Target, a putative Ig domain-containing protein from Streptomyces: MFDTGGTEPPGGDLKLTAPGPQTCRFLQDCTVQLTATGGTPPFTYRATGLPLGLGADAPGGRIGGRPWQTGTFQITATVTDSRGATATATFPLTVNWF

Starting minibinder: NLLEKLGEEKVEQMVEVLEENSLSEEQVELLIDQMAQNFAEFFKLFPSKKAALRFLRRLERKFAKRPLSRRVRRILRRLFRRLFRALERVFSQ

Folding the sequences together gives this model.
């Protein structure tokens, strides 16, 4: 039997899981999924430090696209929950020519 | 030859990006710079300047005959000028 009795279920502290090092290929489809735990949905995601050609899907947390730069990029991802709580994670993304 | 096919695929992929997106002139210039930098390293994999030149001339001719928009055609002309300069720098003495 489950009953919280409150206005909303406990979500725990909002956290964003760092995905670890990622690799993609120049001008080819590249996908990285961000994952949040805790907090109060819905979530809004953003990322900075991305190579040109990649973007983050704010509601879904998917980083995707075809990168137009090679090299190693230090990505800072942020999630915000419905109550305004935030969490961040960083990870390296390497874009190889081949 | 696999090496040449990989290089050709990169120009094909650039064309796809140009056709699927409305890139600003600044974004186009960045894309050309990135292509030229990576092709410079790519040219080092060829056994000689002559082989790299033969490949690059063939590639230029192939894309010159493609049915492309005026804008994409102009951008590719800029790209190939930069690629020939990069090739010369790689093999200079």
């Amino acid at each position: 039997m489950f009953d919280t009795g409150g206005t909303e279920p406990p979500g725990g502290d909002l956290k964003l899981t760092a995905p670890g090092p990622q690799t993609c290929r120049f001008l080819q489809d590249c996908t990285v999924q961000l994952t949040a735990t805790g907090g109060t949905p819905p979530f809004t995601y953003r990322a900075t430090g991305l190579p040109l050609g990649l973007g983050a899907d704010a509601p879904g947390g998917r980083i995707g696209g075809r990168p137009w730069q090679t090299g190693t990029f230090q990505i800072t991802a942020t999630v915000t929950d419905s109550r305004g709580a935030t969490a961040t994670a960083t990870f390296p993304l390497t874009v190889n020519w081949f | 030859n696999l090496l040449e096919k990989l290089g050709e695929e990169k120009v094909e992929q650039m064309v796809e990006v140009l056709e699927e997106n409305s890139l600003s002139e600044e974004q186009v210039e960045l894309l050309i710079d990135q292509m030229a930098q990576n092709f410079a390293e790519f040219f080092k994999l060829f056994p000689s300047k002559k082989a790299a030149l033969r490949f690059l001339r063939r590639l230029e001719r192939k894309f010159a005959k493609r049915p492309l928009s005026r804008r994409v055609r102009r951008i590719l002309r800029r790209l190939f000028r930069r690629l020939f300069r990069a090739l010369e720098r790689v093999f200079s003495q």

Nothing here comes from a measurement: the structures and the effects on binding are all computed.

## Variant 1: positions 14, 20 and 39

All told, the variant carrying p.Met14Ile, p.Glu20Asp and p.Phe39His is predicted to bind much more weakly than the starting design, which remains the running best. In helix 1, Ile14 sits closer against target Leu27, but the shorter Asp20 loses a marginal contact with target Arg66. In helix 2, His39 still meets target Trp97, a tryptophan that binder Met35 leaves and binder Phe42 picks up. A polar imidazole may suit that surface less than a phenyl ring, though the three substitutions cannot be separated.

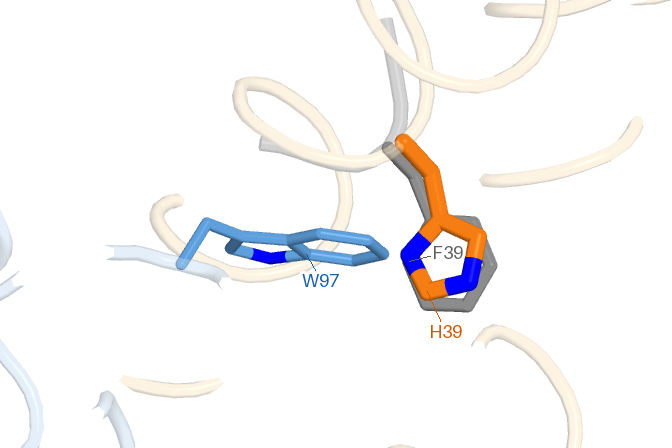
The p.Phe39His substitution beside target Trp97, with the old side chain gray, the new one orange and the target blue. Each close-up shows one of several predicted models, with close polar atoms joined by dashes; the text counts only contacts that most of the models share.

## Variant 2: position 38

Versus the running best, p.Asn38Gln is predicted to bind worse and is dropped. In helix 2, glutamine keeps asparagine's hydrogen bond to target Thr70 and its packing against Thr70 and Trp97. Farther off, binder Val17 and Leu30 lose target Trp68 and Leu52, respectively, so the extra methylene may shift how the binder sits.

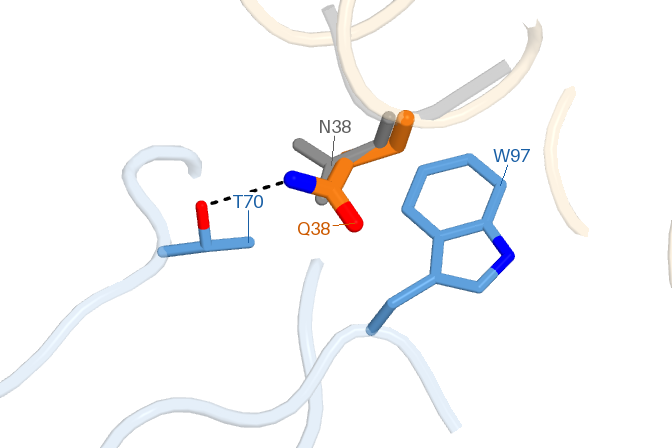
The p.Asn38Gln substitution with target Thr70 and Trp97.

## Variant 3: positions 30, 34 and 38

The variant combining p.Leu30Ile, p.Gln34Glu and p.Asn38Gly shows improved predicted binding and becomes the running best. Ile30 keeps the contact with target Leu52. Gly38 gives up the hydrogen bond to target Thr70, but Glu34 now bonds to that side chain as well as its backbone, and its own backbone bonds to target Trp97. Binder Lys10 and Leu31 gain target Phe26, while binder Leu6 and Met35 lose target Phe98 and Trp97, respectively. Removing a side chain may let helix 2 settle closer, although this variant alone cannot apportion the credit.

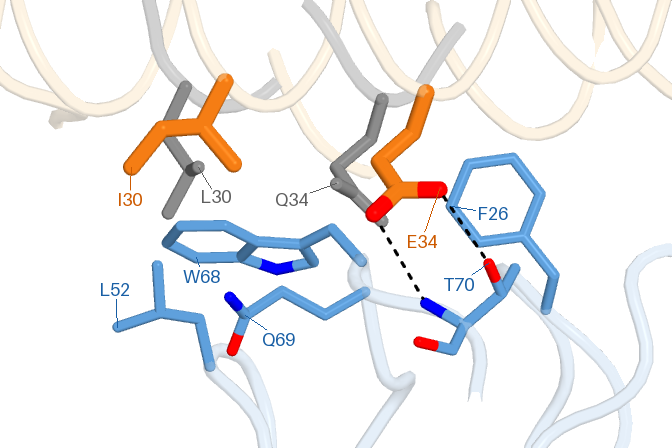
The p.Gln34Glu and p.Leu30Ile substitutions with target Phe26, Leu52, Trp68, Gln69 and Thr70.

## Variant 4: position 38

Overall, the p.Gly38Asn reversion is predicted to bind more weakly, so glycine stays. Asparagine rests against target Trp97, which glycine only grazes, and the earlier contacts of binder Leu6 and Met35 return. However, binder Lys10 and Leu31 lose target Phe26, and binder Glu34 no longer nestles against target Thr70. With glutamine also having fared worse than asparagine, I infer that there is little room here.

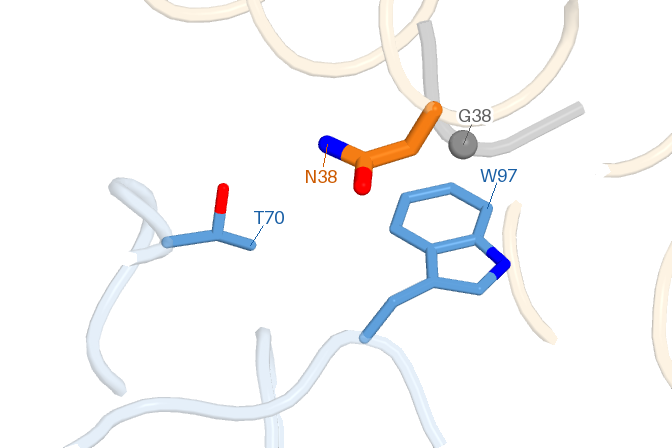
The p.Gly38Asn substitution with target Thr70 and Trp97.

## Variant 5: position 6

Against the running best, p.Leu6Arg is expected to bind about equally well and is not kept. This helix 1 leucine has no lasting hold on the target, whereas arginine reaches target Phe98. The contact may be worth little because the side chain is so flexible.

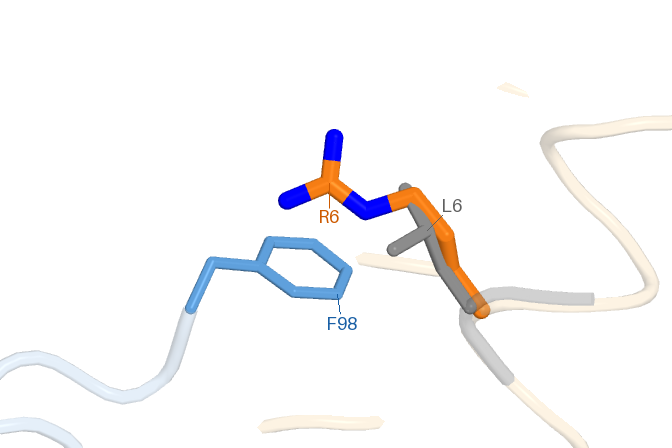
The p.Leu6Arg substitution with target Phe98.

## Variant 6: position 31

The p.Leu31Phe variant shows essentially unchanged predicted binding, and leucine stays. The ring, on helix 2, keeps target Leu27 and trades Phe26 for Trp68, while binder Gln13 gains a hydrogen bond to target Gln28. Binder Glu34 loses its packing against target Thr70 and its backbone bond to Trp97, so gains and losses may cancel.

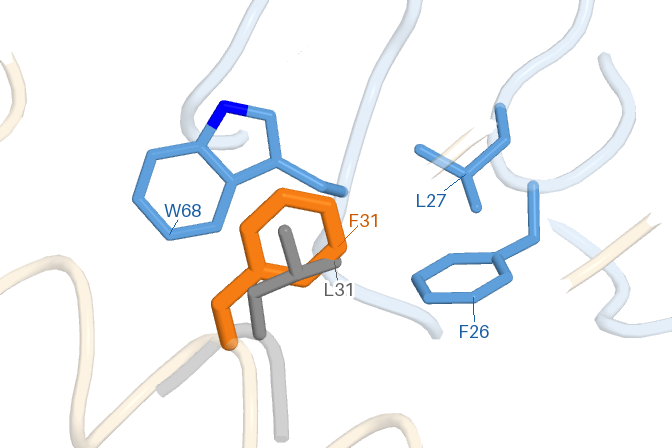
The p.Leu31Phe substitution with target Phe26, Leu27 and Trp68.

## Variant 7: position 35

On balance, p.Met35Ile is predicted to bind more weakly and is set aside. Both side chains lie against target Phe26, so the contacts offer no explanation. Possibly a stiff, β-branched residue fits this part of helix 2 less well than pliable methionine.

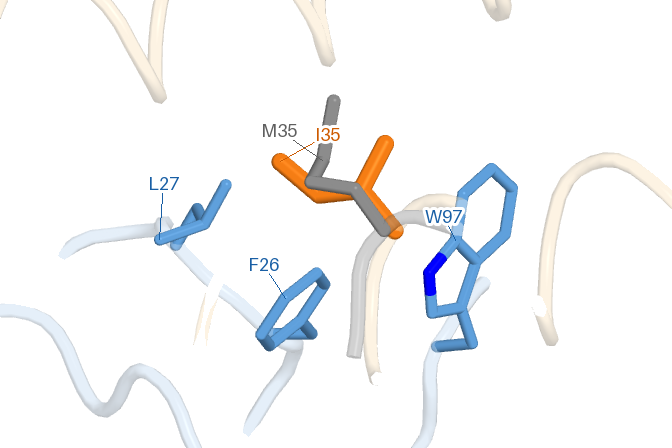
The p.Met35Ile substitution with target Phe26, Leu27 and Trp97.

## Variant 8: position 6

Compared with the running best, p.Leu6Phe is predicted to bind better and takes its place. Where leucine makes no persistent contact, phenylalanine lies against both target Trp97 and Phe98, and binder Glu41 also gains Phe98. Arginine reached only Phe98, without benefit, which suggests that the gain comes from a rigid, hydrophobic ring spanning both aromatics.

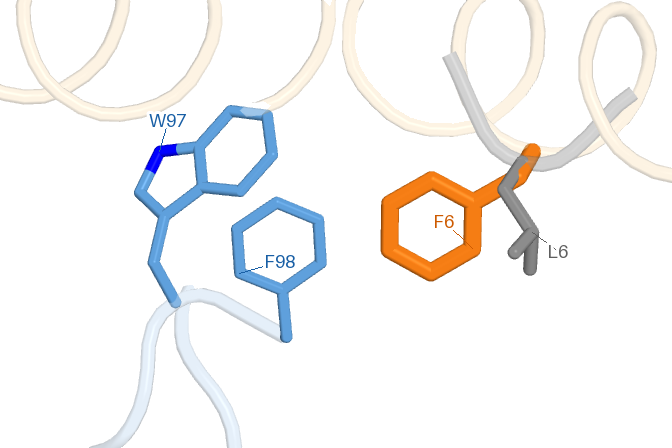
The p.Leu6Phe substitution with target Trp97 and Phe98.

## Variant 9: positions 27, 30 and 34

The variant with p.Gln27Asn, p.Ile30Thr and p.Glu34Gln shows reduced predicted binding and is dropped. Asn27 remains at the fringe of target Leu52 and Trp68, and Thr30 offers Leu52 a smaller, more polar partner. Gln34 keeps its hydrogen bonds to target Thr70 but loses the close packing there and the backbone bond to Trp97. New contacts elsewhere, including a salt bridge from binder Glu20 to target Arg66, apparently do not compensate. Any of the three substitutions could contribute.

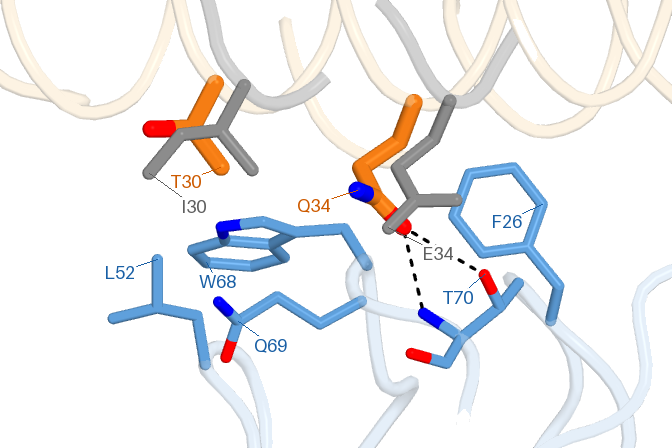
The p.Glu34Gln and p.Ile30Thr substitutions with target Phe26, Leu52, Trp68, Gln69 and Thr70.

## Variant 10: positions 14, 34 and 39

Taken together, p.Met14Asn, p.Glu34Phe and p.Phe39Thr are predicted to weaken binding greatly, and none is kept. The complex is too uncertain for new contacts to be read. Phenylalanine cannot make Glu34's side-chain hydrogen bonds to target Thr70, threonine removes the ring beside target Trp97, and asparagine puts a polar group near target Leu27. Each is a plausible cause.

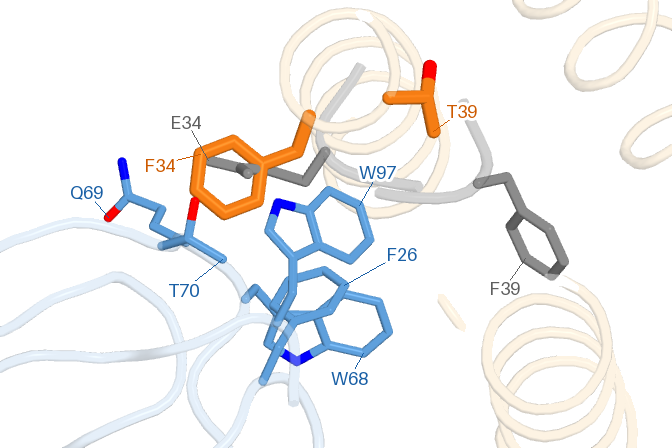
The p.Glu34Phe and p.Phe39Thr substitutions with target Phe26, Trp68, Gln69, Thr70 and Trp97.

## Variant 11: positions 6, 17 and 35

Versus the running best, p.Phe6Glu with p.Val17Ile and p.Met35Phe is predicted to bind far worse and is discarded. Glu6 forms a salt bridge with target Arg25 and still touches Phe98, but loses Trp97. The larger Ile17 and Phe35 both add contact with target Leu27, while binder Glu34 loses its backbone bond to target Trp97. Losing the ring at position 6 probably costs something, and the extra bulk may crowd the interface.

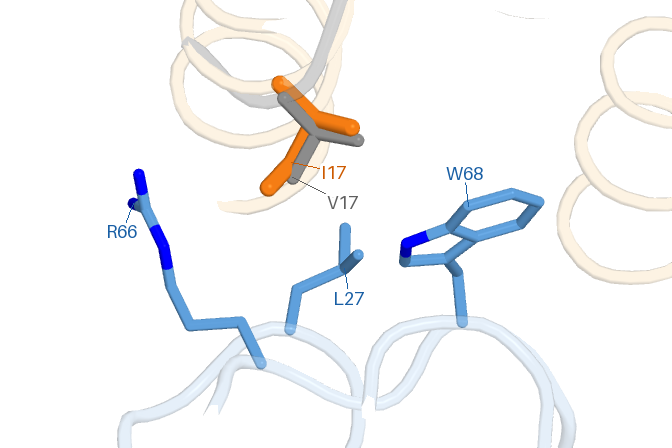
The p.Val17Ile substitution with target Leu27, Arg66 and Trp68.

## Variant 12: position 60

The p.Glu60Ser variant shows about the same predicted binding and is not retained. Neither side chain reaches the target from helix 3. A salt bridge appears between binder Glu20 and target Arg66, with no evident benefit.

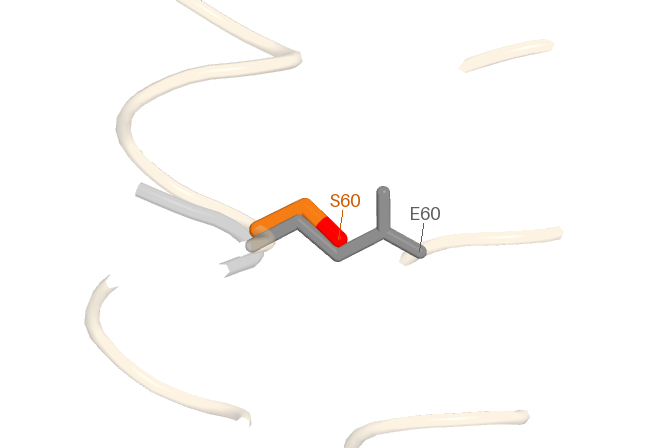
The p.Glu60Ser substitution, with no target residue near enough to draw.

## Variant 13: position 9

All told, p.Glu9Lys is predicted to bind no differently, so glutamate stays. Although this helix 1 position neighbours binder Lys10, which grips target Trp97, neither of its side chains engages the target, probably explaining why the charge reversal is tolerated.

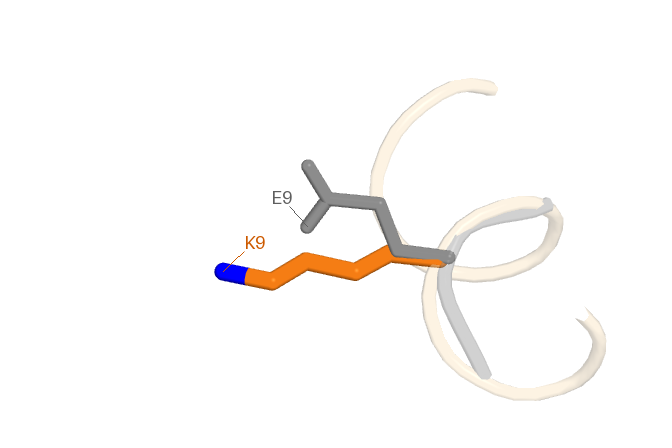
The p.Glu9Lys substitution, with no target residue within drawing range.

## Variant 14: position 86

Relative to the running best, p.Ala86Val is expected to bind about as well and is not carried forward. The position lies in helix 4, and the added methyl groups find no partner on the target.

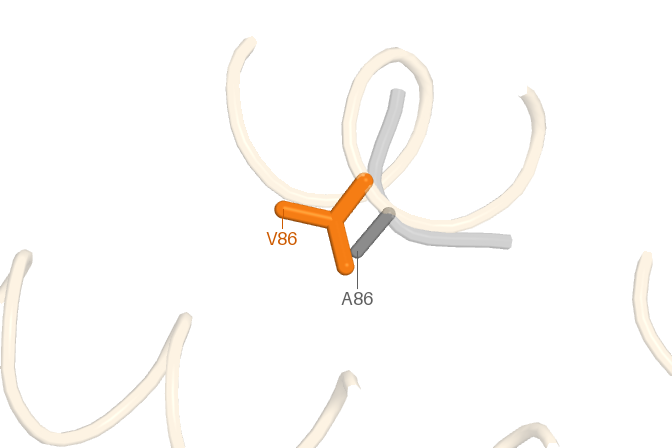
The p.Ala86Val substitution, with no target residue close enough to show.

## Variant 15: positions 2, 9 and 27

The variant bearing p.Leu2Arg, p.Glu9Lys and p.Gln27Lys shows little change in predicted binding, and the running best stands. Positions 2 and 9 stay clear of the target. Lys27 lies along target Leu52 and Trp68, which glutamine only brushes, but this peripheral contact seems to add little.

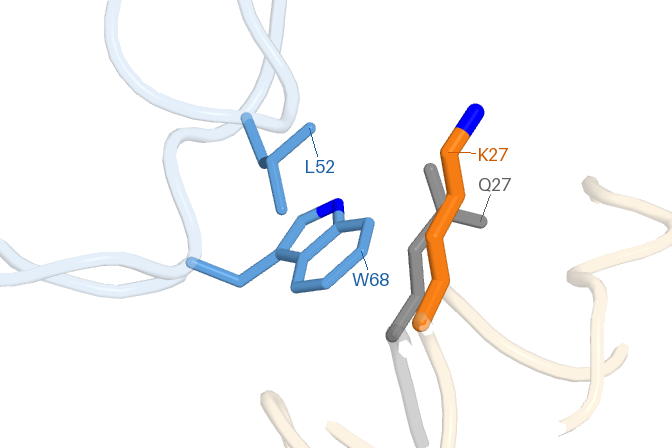
The p.Gln27Lys substitution with target Leu52 and Trp68.

## Variant 16: positions 27, 31 and 34

Altogether, p.Gln27Glu, p.Leu31Tyr and p.Glu34Ala give a variant predicted to bind much more weakly, and it is dropped. Glu27 meets target Leu52, and Tyr31 spreads from target Trp68 onto Phe26 and Leu27. Ala34, however, retains only target Phe26 and none of glutamate's hydrogen bonds. Binder Lys10 moves its hydrogen bond from the backbone of target Trp97 to that of Phe26, and binder Glu41 and Phe42 leave target Phe98. I suspect the truncation at position 34 most, though it is not isolated.

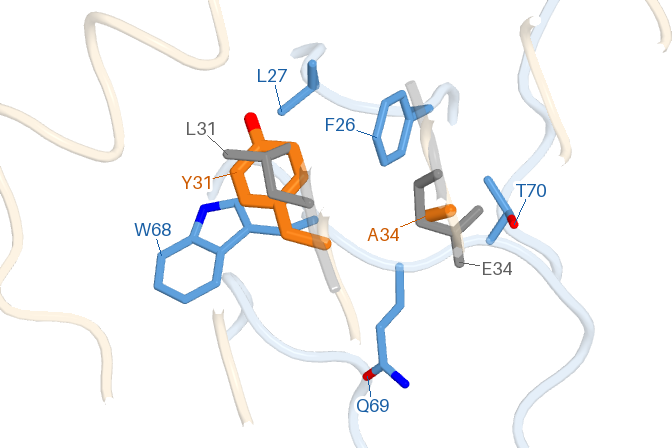
The p.Glu34Ala and p.Leu31Tyr substitutions with target Phe26, Leu27, Trp68, Gln69 and Thr70.

## What the target wants

The best design overall is variant 8, which carries p.Leu6Phe, p.Leu30Ile, p.Gln34Glu and p.Asn38Gly. It is predicted to bind far better than the start, with a confidently modelled interface.

Final sequence: NLLEKFGEEKVEQMVEVLEENSLSEEQVEILIDEMAQGFAEFFKLFPSKKAALRFLRRLERKFAKRPLSRRVRRILRRLFRRLFRALERVFSQ

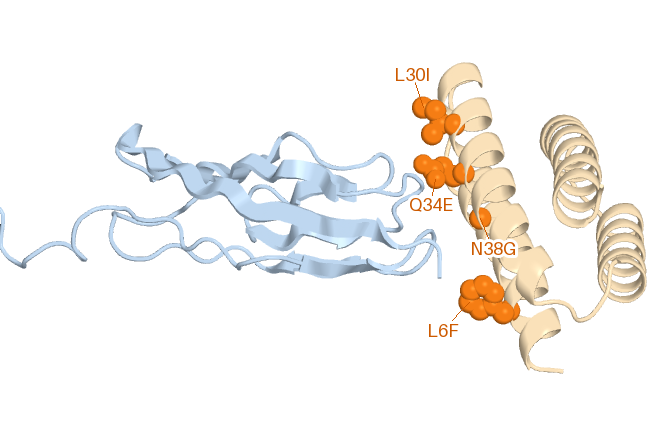
The whole final complex, with the target pale blue, the binder pale orange and side chains that differ from the start as orange spheres.

The target presents loops rich in aromatic residues, and the predictions favor covering them with binder helices 1 and 2. Target Trp97 and Phe98 are best served by a ring at binder position 6, alongside Phe39, Phe42 and Lys10, which also bonds to the Trp97 backbone. In helix 2, the predictions favor Glu34 hydrogen-bonding to target Thr70, glycine at 38 to leave room, and flexible Met35 against target Phe26. Hydrophobic binder residues complete the surface, with Ile30 on target Leu52 and Val17, Leu23 and Leu31 on target Trp68, while binder Glu16 pairs with target Arg66.

The predictions argue against an amide side chain at binder position 38 and isoleucine at 35. Replacing Glu34 or Phe39 also looks risky, though those losses all come in combination with other substitutions. Extra contacts at the rim, and the changes tried at positions 2, 9, 60 and 86, bring no predicted gain.